Q: The target is a coil-containing protein from an unclassified Zobellviridae virus.

Target sequence: MTNKVLVSITVGTQEVLDSYGDAYLDSVTNSVILEMTDTWGGASLVCVHGGYMHDDGTFIEEPSHRFEVMVDGTESNLQALRDWAAVVADLYEQVCVLYTEQVLQVGVLINRK

Starting minibinder: RRFLFARLRVRDLDSGEFLIVLNGGNGHVAVIVADPPPDKDPVDPATNPDAARFVEDARAYLRANGITDFEILSVKLIVADIDADR

Modelled complex:
Amino acid sequence: MTNKVLVSITVGTQEVLDSYGDAYLDSVTNSVILEMTDTWGGASLVCVHGGYMHDDGTFIEEPSHRFEVMVDGTESNLQALRDWAAVVADLYEQVCVLYTEQVLQVGVLINRK
Amino acid sequence: RRFLFARLRVRDLDSGEFLIVLNGGNGHVAVIVADPPPDKDPVDPATNPDAARFVEDARAYLRANGITDFEILSVKLIVADIDADR
């Protein structure tokens, strides 16, 4: 028996936006959402802005996309999502992404009446 | 399951415009007017069957959309094998 885990992948979008434009960014983002939906049953997108201090003291502020999905917390799913996070980094031409797991006490879909 | 993402840099020889043909898997195809920097790790369609297939599909898609005289400049692939529980 395994708990549900909320996985999030946060990736910077400024480089893609600058190099390829909005239409390309939207298309890549749609590809990520569709693949996560097909593989793990869904995906939520949250558009965020973040700040980060670079090693050289430069403040970096950039728009980012955070992709969230709730999965069964099996070793197979979590390893596949970690591997997928690296693919997302490549799709957005980023060196890395922020990957987080949050184990949930309860994670269920509630049907409408 | 296998994720396949392809990006083709194309020049429309009639208009002179630069295009990206994007195939993001799951039937998602887009054509975008853009002239980005050269691909870092392009693949050669002559030696990569997945790239050859995407180039062939892209030619058909472009022609179906009225772009008939064009040059494929480069192809980039991102491929992943995704092992997940059901």
């Amino acid at each position: 028996m395994t708990n549900k885990v909320l996985v999030s992948i946060t990736v910077g979008t400024q480089e893609v936006l600058d190099s390829y434009g909005d239409a390309y960014l939207d298309s890549v983002t749609n590809s990520v959402i569709l693949e996560m939906t097909d593989t793990w049953g869904g995906a939520s997108l949250v558009c965020v802005h973040g700040g980060y201090m670079h090693d050289d003291g430069t403040f970096i502020e950039e728009p980012s996309h955070r992709f969230e999905v709730m999965v069964d917390g099996t070793e197979s799913n979590l390893q596949a999502l970690r591997d997928w996070a690296a693919v997302v980094a490549d799709l957005y031409e980023q060196v890395c992404v922020l990957y987080t797991e949050q184990v949930l006490q309860v994670g269920v879909l509630i049907n409408r009446k | 399951r296998r994720f396949l993402f392809a990006r083709l840099r194309v020049r429309d020889l009639d208009s002179g415009e630069f295009l990206i043909v994007l195939n993001g898997g799951n039937g998602h195809v887009a054509v975008i007017v853009a002239d980005p920097p050269p691909d870092k790790d392009p693949v050669d369609p002559a030696t990569n069957p997945d790239a050859a297939r995407f180039v062939e599909d892209a030619r058909a898609y472009l022609r179906a959309n009225g772009i008939t005289d064009f040059e494929i400049l480069s192809v980039k692939l991102i491929v992943a094998d995704i092992d997940a529980d059901r």

A: All structures and binding effects described here come from computation, not measurement.

Q: In the first round, should I expect N26R+A30E+F54M+V79T in the binder to boost binding?

A: Yes, a boost is likely, and this design becomes the reference. In a binder loop, N26 hydrogen-bonds to target E35, whereas the longer, positive R26 forms salt bridges with both E35 and D38. On the third strand, A30 only grazes target S27, while E30 hydrogen-bonds to it. Binder positions 54, in the helix, and 79, on the fourth strand, make no lasting target contact before or after. The new polar contacts plausibly help, but no single mutation can take the credit.

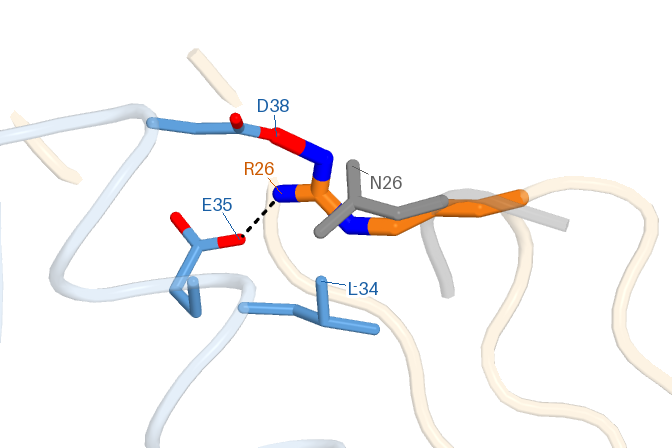
N26R beside target L34, E35 and D38, with the old side chain gray, the new one orange and target residues blue. Dashes in these pictures mark polar contacts in a single prediction; the text follows the consensus of the predictions, so the two can differ.

Q: Is I32L likely to be harmful to binding?

A: No, it is likely neutral, so I32 stays. On the binder's third strand, I32 rests against target A23 and Y24, and leucine loses that hold. Binder I20, L22 and P36 also lose contacts, but L19 and V21 meet target Y20 and Y24, and N23 hydrogen-bonds to target S31. This rearrangement may offset the losses.

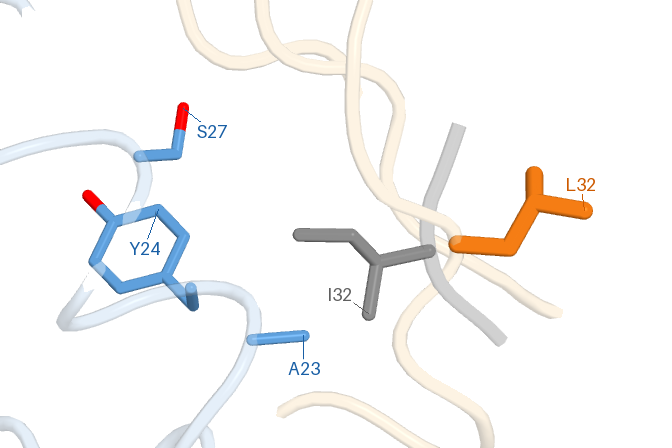
I32L with target A23, Y24 and S27.

Q: Is the R1L variant predicted to bind worse than the reference?

A: No, it comes out about equivalent and is not kept. At the start of the binder's first strand, R1 forms a salt bridge with target E35, while leucine finds no steady partner. That bridge seems dispensable, perhaps because binder R26 also pairs with E35.

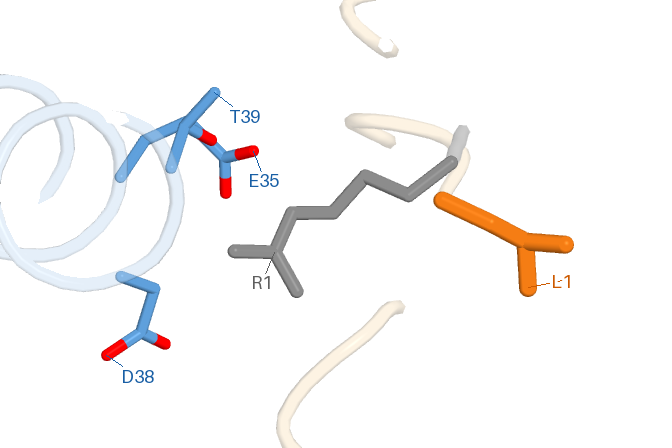
R1L with target E35, D38 and T39.

Q: Assume A6L is introduced. Is binding predicted to drop?

A: No, it's predicted to rise, and L6 joins the reference. Neither residue at this first-strand position makes steady contact with the target, and a salt bridge from binder K76 to target D90 disappears, so the contacts don't explain the gain. Leucine might fill out the binder's own core, but that is conjecture.

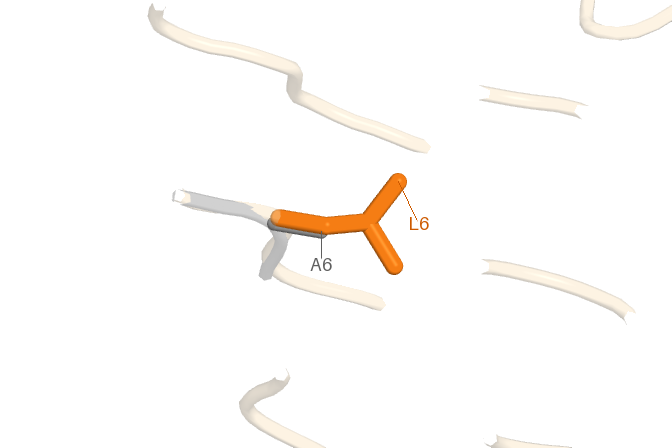
A6L, with no target residue near enough to draw.

Q: If F5Q were the only difference from the reference, would predicted binding remain the same?

A: No, it would decrease sharply, so F5 stays. From the first strand, its ring lies against target V28, S31 and L91, a largely nonpolar patch. With glutamine, the binder cannot be placed reliably on the target. A polar amide is probably a poor substitute for a broad hydrophobic ring here.

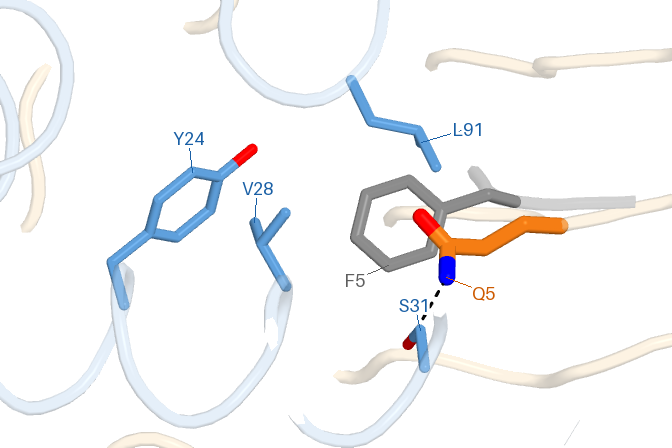
F5Q with target Y24, V28, S31 and L91.

Q: Should I expect F3E to boost binding?

A: No, expect a steep decline, and F3 is retained. Also on the first strand, it nestles among target E35, W84, V87 and L91. The glutamate variant has no trustworthy bound structure. The likely trouble is that it replaces the ring with a negative charge, among hydrophobic side chains and beside an acidic one.

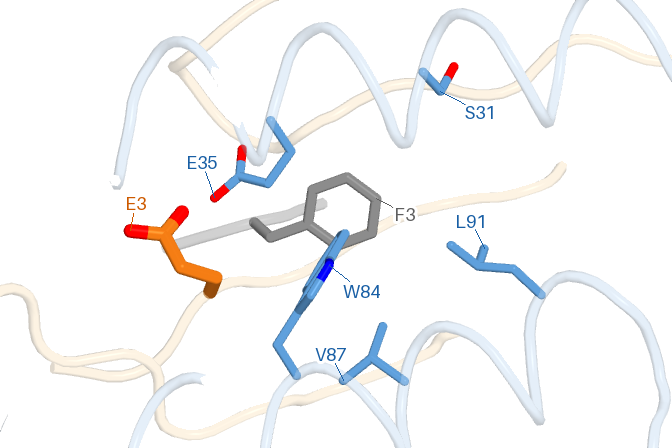
F3E with target S31, E35, W84, V87 and L91.

Q: Is E30N likely to be harmful to binding?

A: Yes, it is likely harmful, so E30 stays. Both side chains hydrogen-bond to target S27, and the variant even adds a bond from binder R86 to the backbone of target D38. The contacts alone therefore don't account for the decline. Glutamate's longer reach or its charge may suit the serine hydroxyl better.

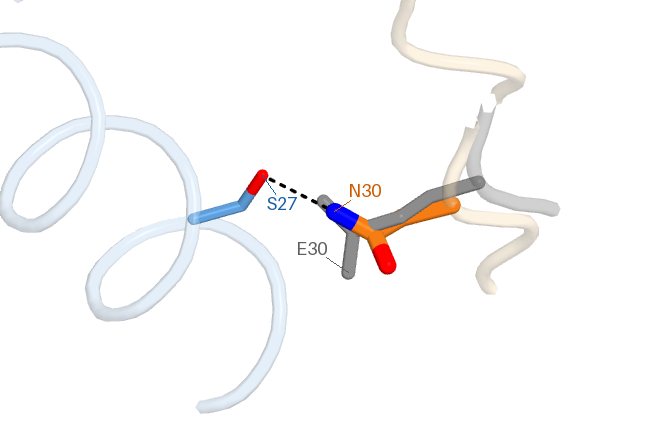
E30N with target S27.

Q: Is the F3V+R7H+I20K+R26N variant predicted to bind worse than the reference?

A: Yes, far worse, and it is discarded. No dependable bound arrangement emerges, so only the old contacts can guide us. Valine shrinks the ring at binder position 3. Histidine replaces first-strand R7, which lies against target Y20 and Y24, hydrogen-bonds to both and forms a salt bridge with target E93. Lysine brings charge to second-strand position 20, where isoleucine covers those same tyrosines. Asparagine at 26 cannot form salt bridges with target E35 and D38. Any of these could contribute.

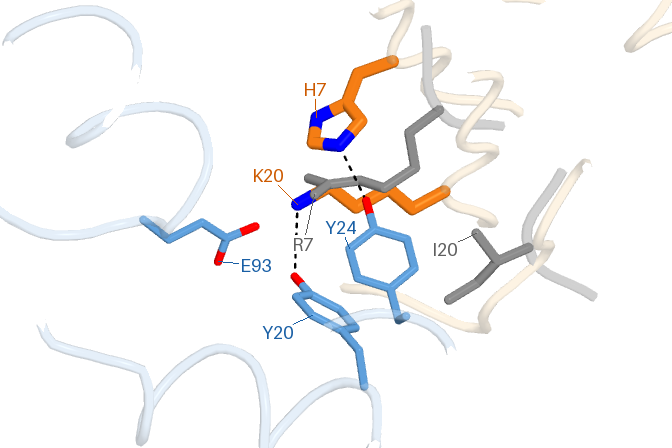
R7H+I20K with target Y20, Y24 and E93.

Q: Assume R1L+R7H+E30R+I32V is introduced. Is binding predicted to drop?

A: Yes, it's predicted to drop heavily, and none of these is kept. Again the binder's placement is uncertain. The mutations alter R1's pairing with target E35 and D38, R7's hold on the tyrosines and E93, E30's bond to target S27, and I32's fit against target A23 and Y24. R1L alone is tolerated in an earlier reference, which points toward the others. R7H is shared with the previous round and is a reasonable suspect, but neither round isolates it.

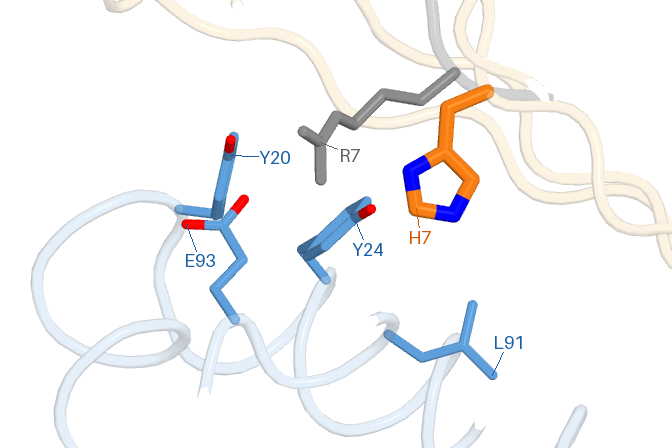
R7H with target Y20, Y24, L91 and E93.

Q: If I78D were the only difference from the reference, would predicted binding remain the same?

A: No, it would decrease greatly, so I78 stays. On the fourth strand, isoleucine sits against target D90 and L91. Aspartate still touches L91 but brings its negative charge close to D90, and binder I20 and L22 lose their tyrosine contacts. Repulsion and reduced hydrophobic contact probably outweigh the few contacts gained elsewhere.

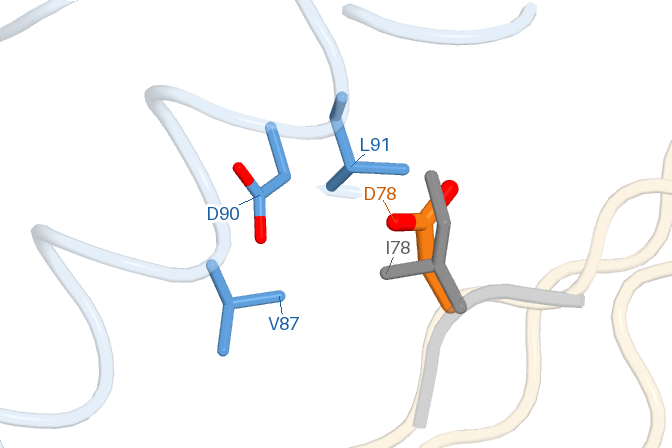
I78D with target V87, D90 and L91.

Q: Should I expect G24L to boost binding?

A: Yes, a boost is likely, and this becomes the reference. On the binder's second strand, G24 has no steady target contact in the outgoing reference, while leucine brushes target S27 and S31. Binder K76 regains its salt bridge with target D90, though binder F5 loses touch with S31. The direct contact is slight, so leucine may also help by steadying a strand that glycine leaves flexible.

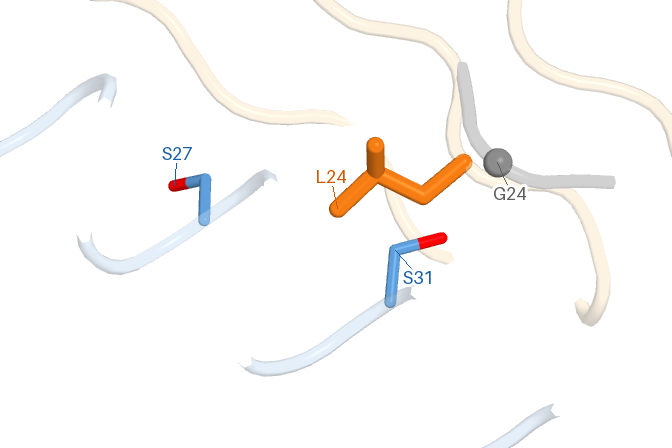
G24L with target S27 and S31.

Q: Is N65Q likely to be harmful to binding?

A: No, it is likely neutral, and N65 stays. This lengthens an amide side chain in the binder's helix, and neither version engages the target.

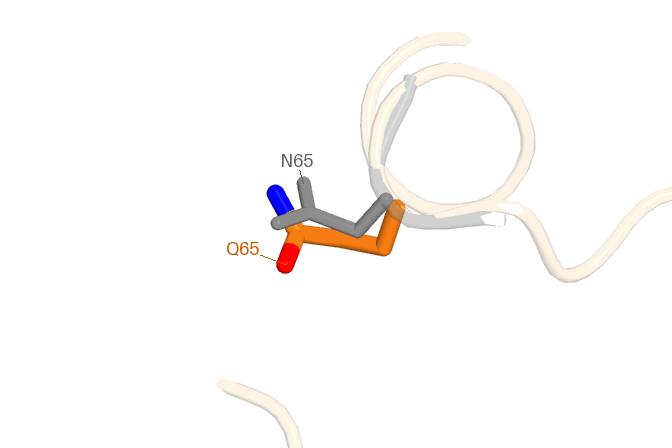
N65Q, with no target residue close enough to show.

Q: Is the D57E variant predicted to bind worse than the reference?

A: No, it is about equivalent and is set aside. This helix position keeps its negative charge, and the extra length brings no lasting target contact.

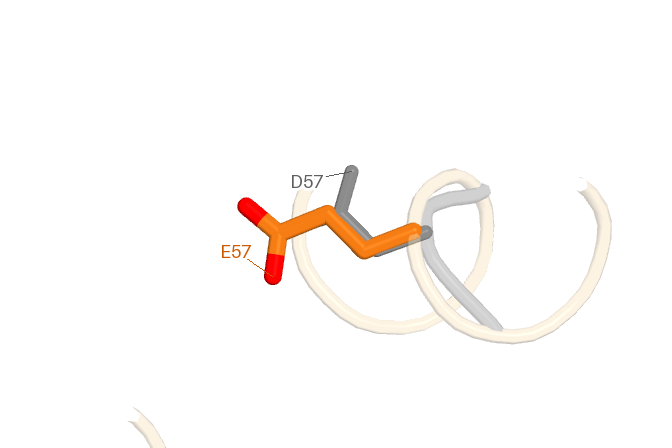
D57E, with no target residue within drawing range.

Q: Assume A34G is introduced. Is binding predicted to drop?

A: No, it's predicted to stay level, so A34 remains. This binder loop residue just skims target Y20. Glycine gives up that touch, which apparently contributes little.

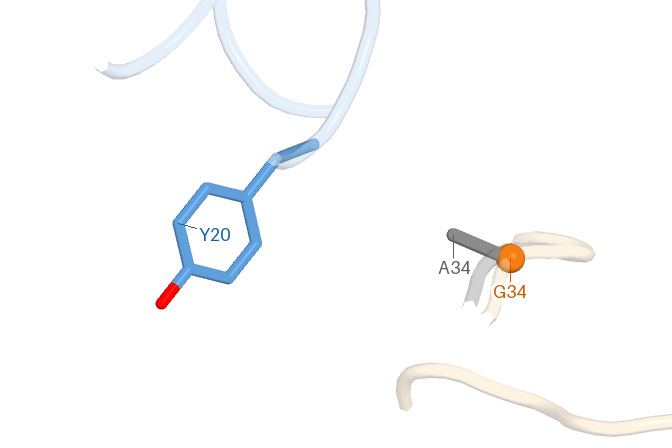
A34G with target Y20.

Q: If D50E were the only difference from the reference, would predicted binding remain the same?

A: Yes, it would remain much the same, and the reference stands. One acid replaces another in the binder's helix, and neither has a steady partner on the target.

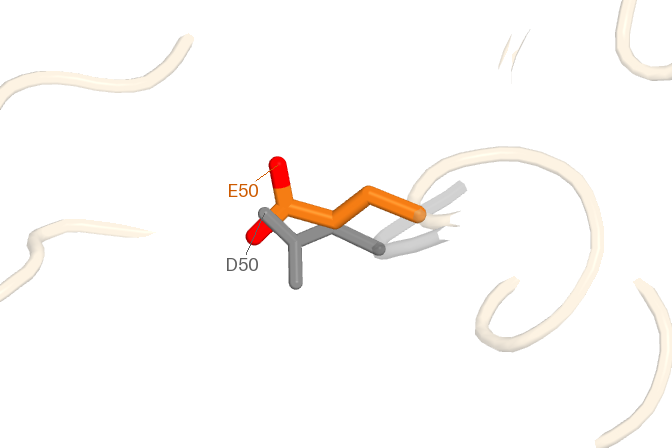
D50E, with no target residue near enough to appear.

Q: Should I expect E56D to boost binding?

A: No, expect no real change, and E56 stays. Neither acid at this helix position holds on to the target. Elsewhere, binder D85 loses its hydrogen bond to target T74, at no evident cost.

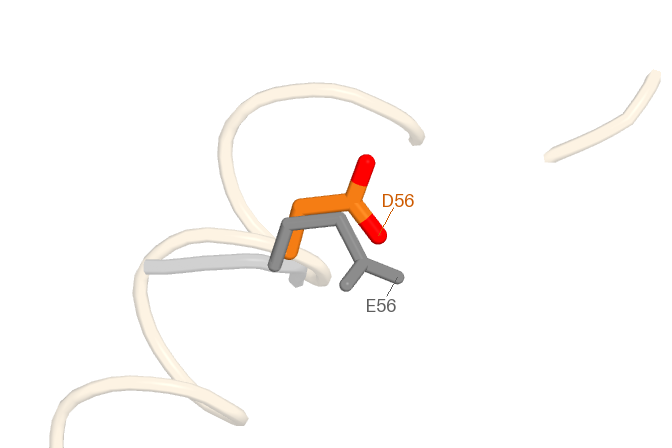
E56D, with no target residue close enough to draw.

Q: Is D83N likely to be harmful to binding?

A: No, it is likely neutral and is not carried forward. In the binder's tail, both residues only graze target S76 and A80, so the charge seems to matter little. Binder R1 gains a salt bridge with target D38, without a clear benefit.

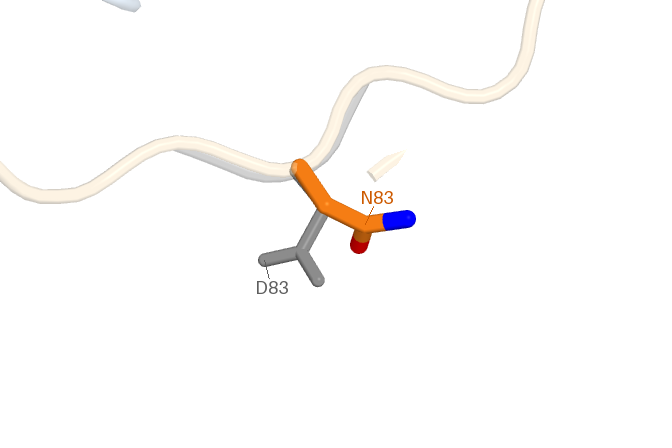
D83N, with no target residue near enough to show.

Q: Is the L6A+F18I+L24G+R26G variant predicted to bind worse than the reference?

A: Yes, far worse, so the reference is unchanged. Glycine at binder position 26 loses the salt bridges with target E35 and D38, and glycine at 24 keeps only a faint touch on target S31. Positions 6 and 18, on the first and second strands, have no steady target contact either way. The variant undoes both leucine mutations that help individually, so the lost bridges need not be the whole cause, and F18I's share is unknown.

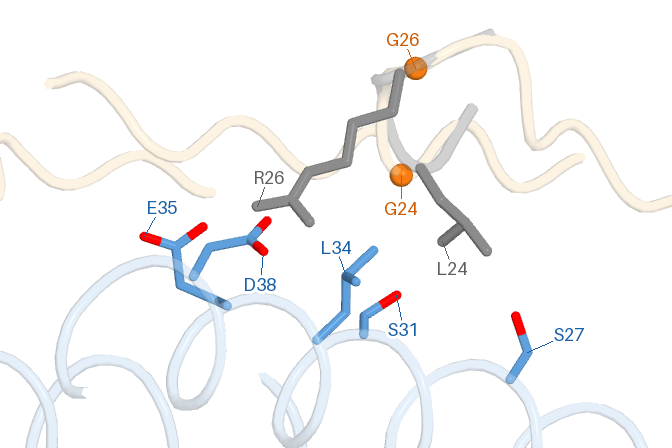
R26G+L24G with target S27, S31, L34, E35 and D38.

Q: Assume R86S is introduced. Is binding predicted to drop?

A: No, it's predicted to stay level, and R86 is retained. This C-terminal arginine only just reaches target D72, and serine makes no steady contact. The bond from binder D85 to target T74 also goes, suggesting that the tip of the tail adds little.

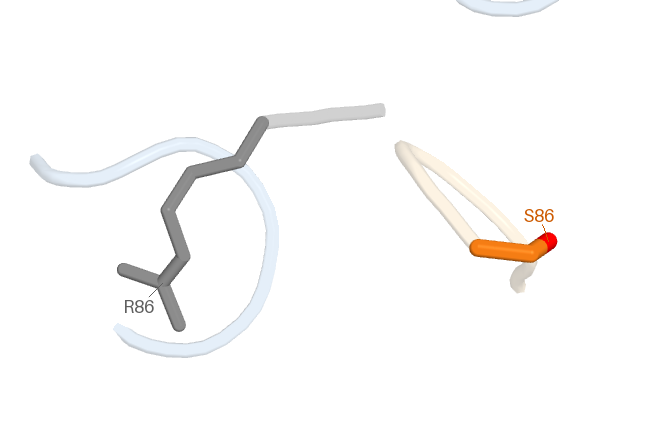
R86S, with the old binder laid onto the new pose and no target residue close enough to draw.

Q: Which design is best overall?

A: The reference established by G24L, which differs from the start by A6L+G24L+N26R+A30E+F54M+V79T. It is predicted to bind far better than the starting design, with a confidently modelled interface.

Final sequence: RRFLFLRLRVRDLDSGEFLIVLNLGRGHVEVIVADPPPDKDPVDPATNPDAARMVEDARAYLRANGITDFEILSVKLITADIDADR

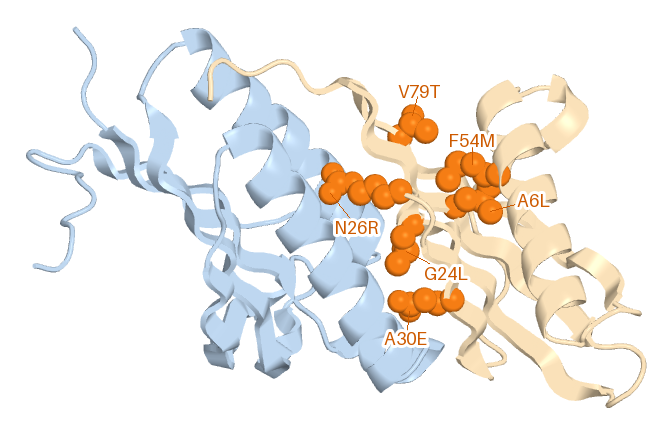
The whole final complex, with the target pale blue, the binder pale orange and side chains that differ from the start as orange spheres.

Q: What does this target want from a binder?

A: The predictions favor a sheet that lays hydrophobic side chains against the target's helices. The clearest requirements are binder F3 against target W84, V87 and L91, F5 against target V28 and L91, and I78 beside target D90 and L91. Binder I20, L22 and I32 cover the region around target Y24, with some apparent room for rearrangement, and I82 rests on target W40 and W84.

Around those contacts, the favored design meets the target's acids with positive side chains: R26 at E35 and D38, R7 at E93 and the neighboring tyrosines, and K76 at D90. Their individual contributions are not isolated. Glutamate is preferred to asparagine at binder position 30, facing target S27, and leucine is favored at 6 and 24 despite little or no direct contact.

The predictions argue against acids at binder positions 3 and 78, a polar amide at 5, and stripping several interface side chains at once. Conservative swaps in the binder's helix and small changes to its tail offer no expected gain.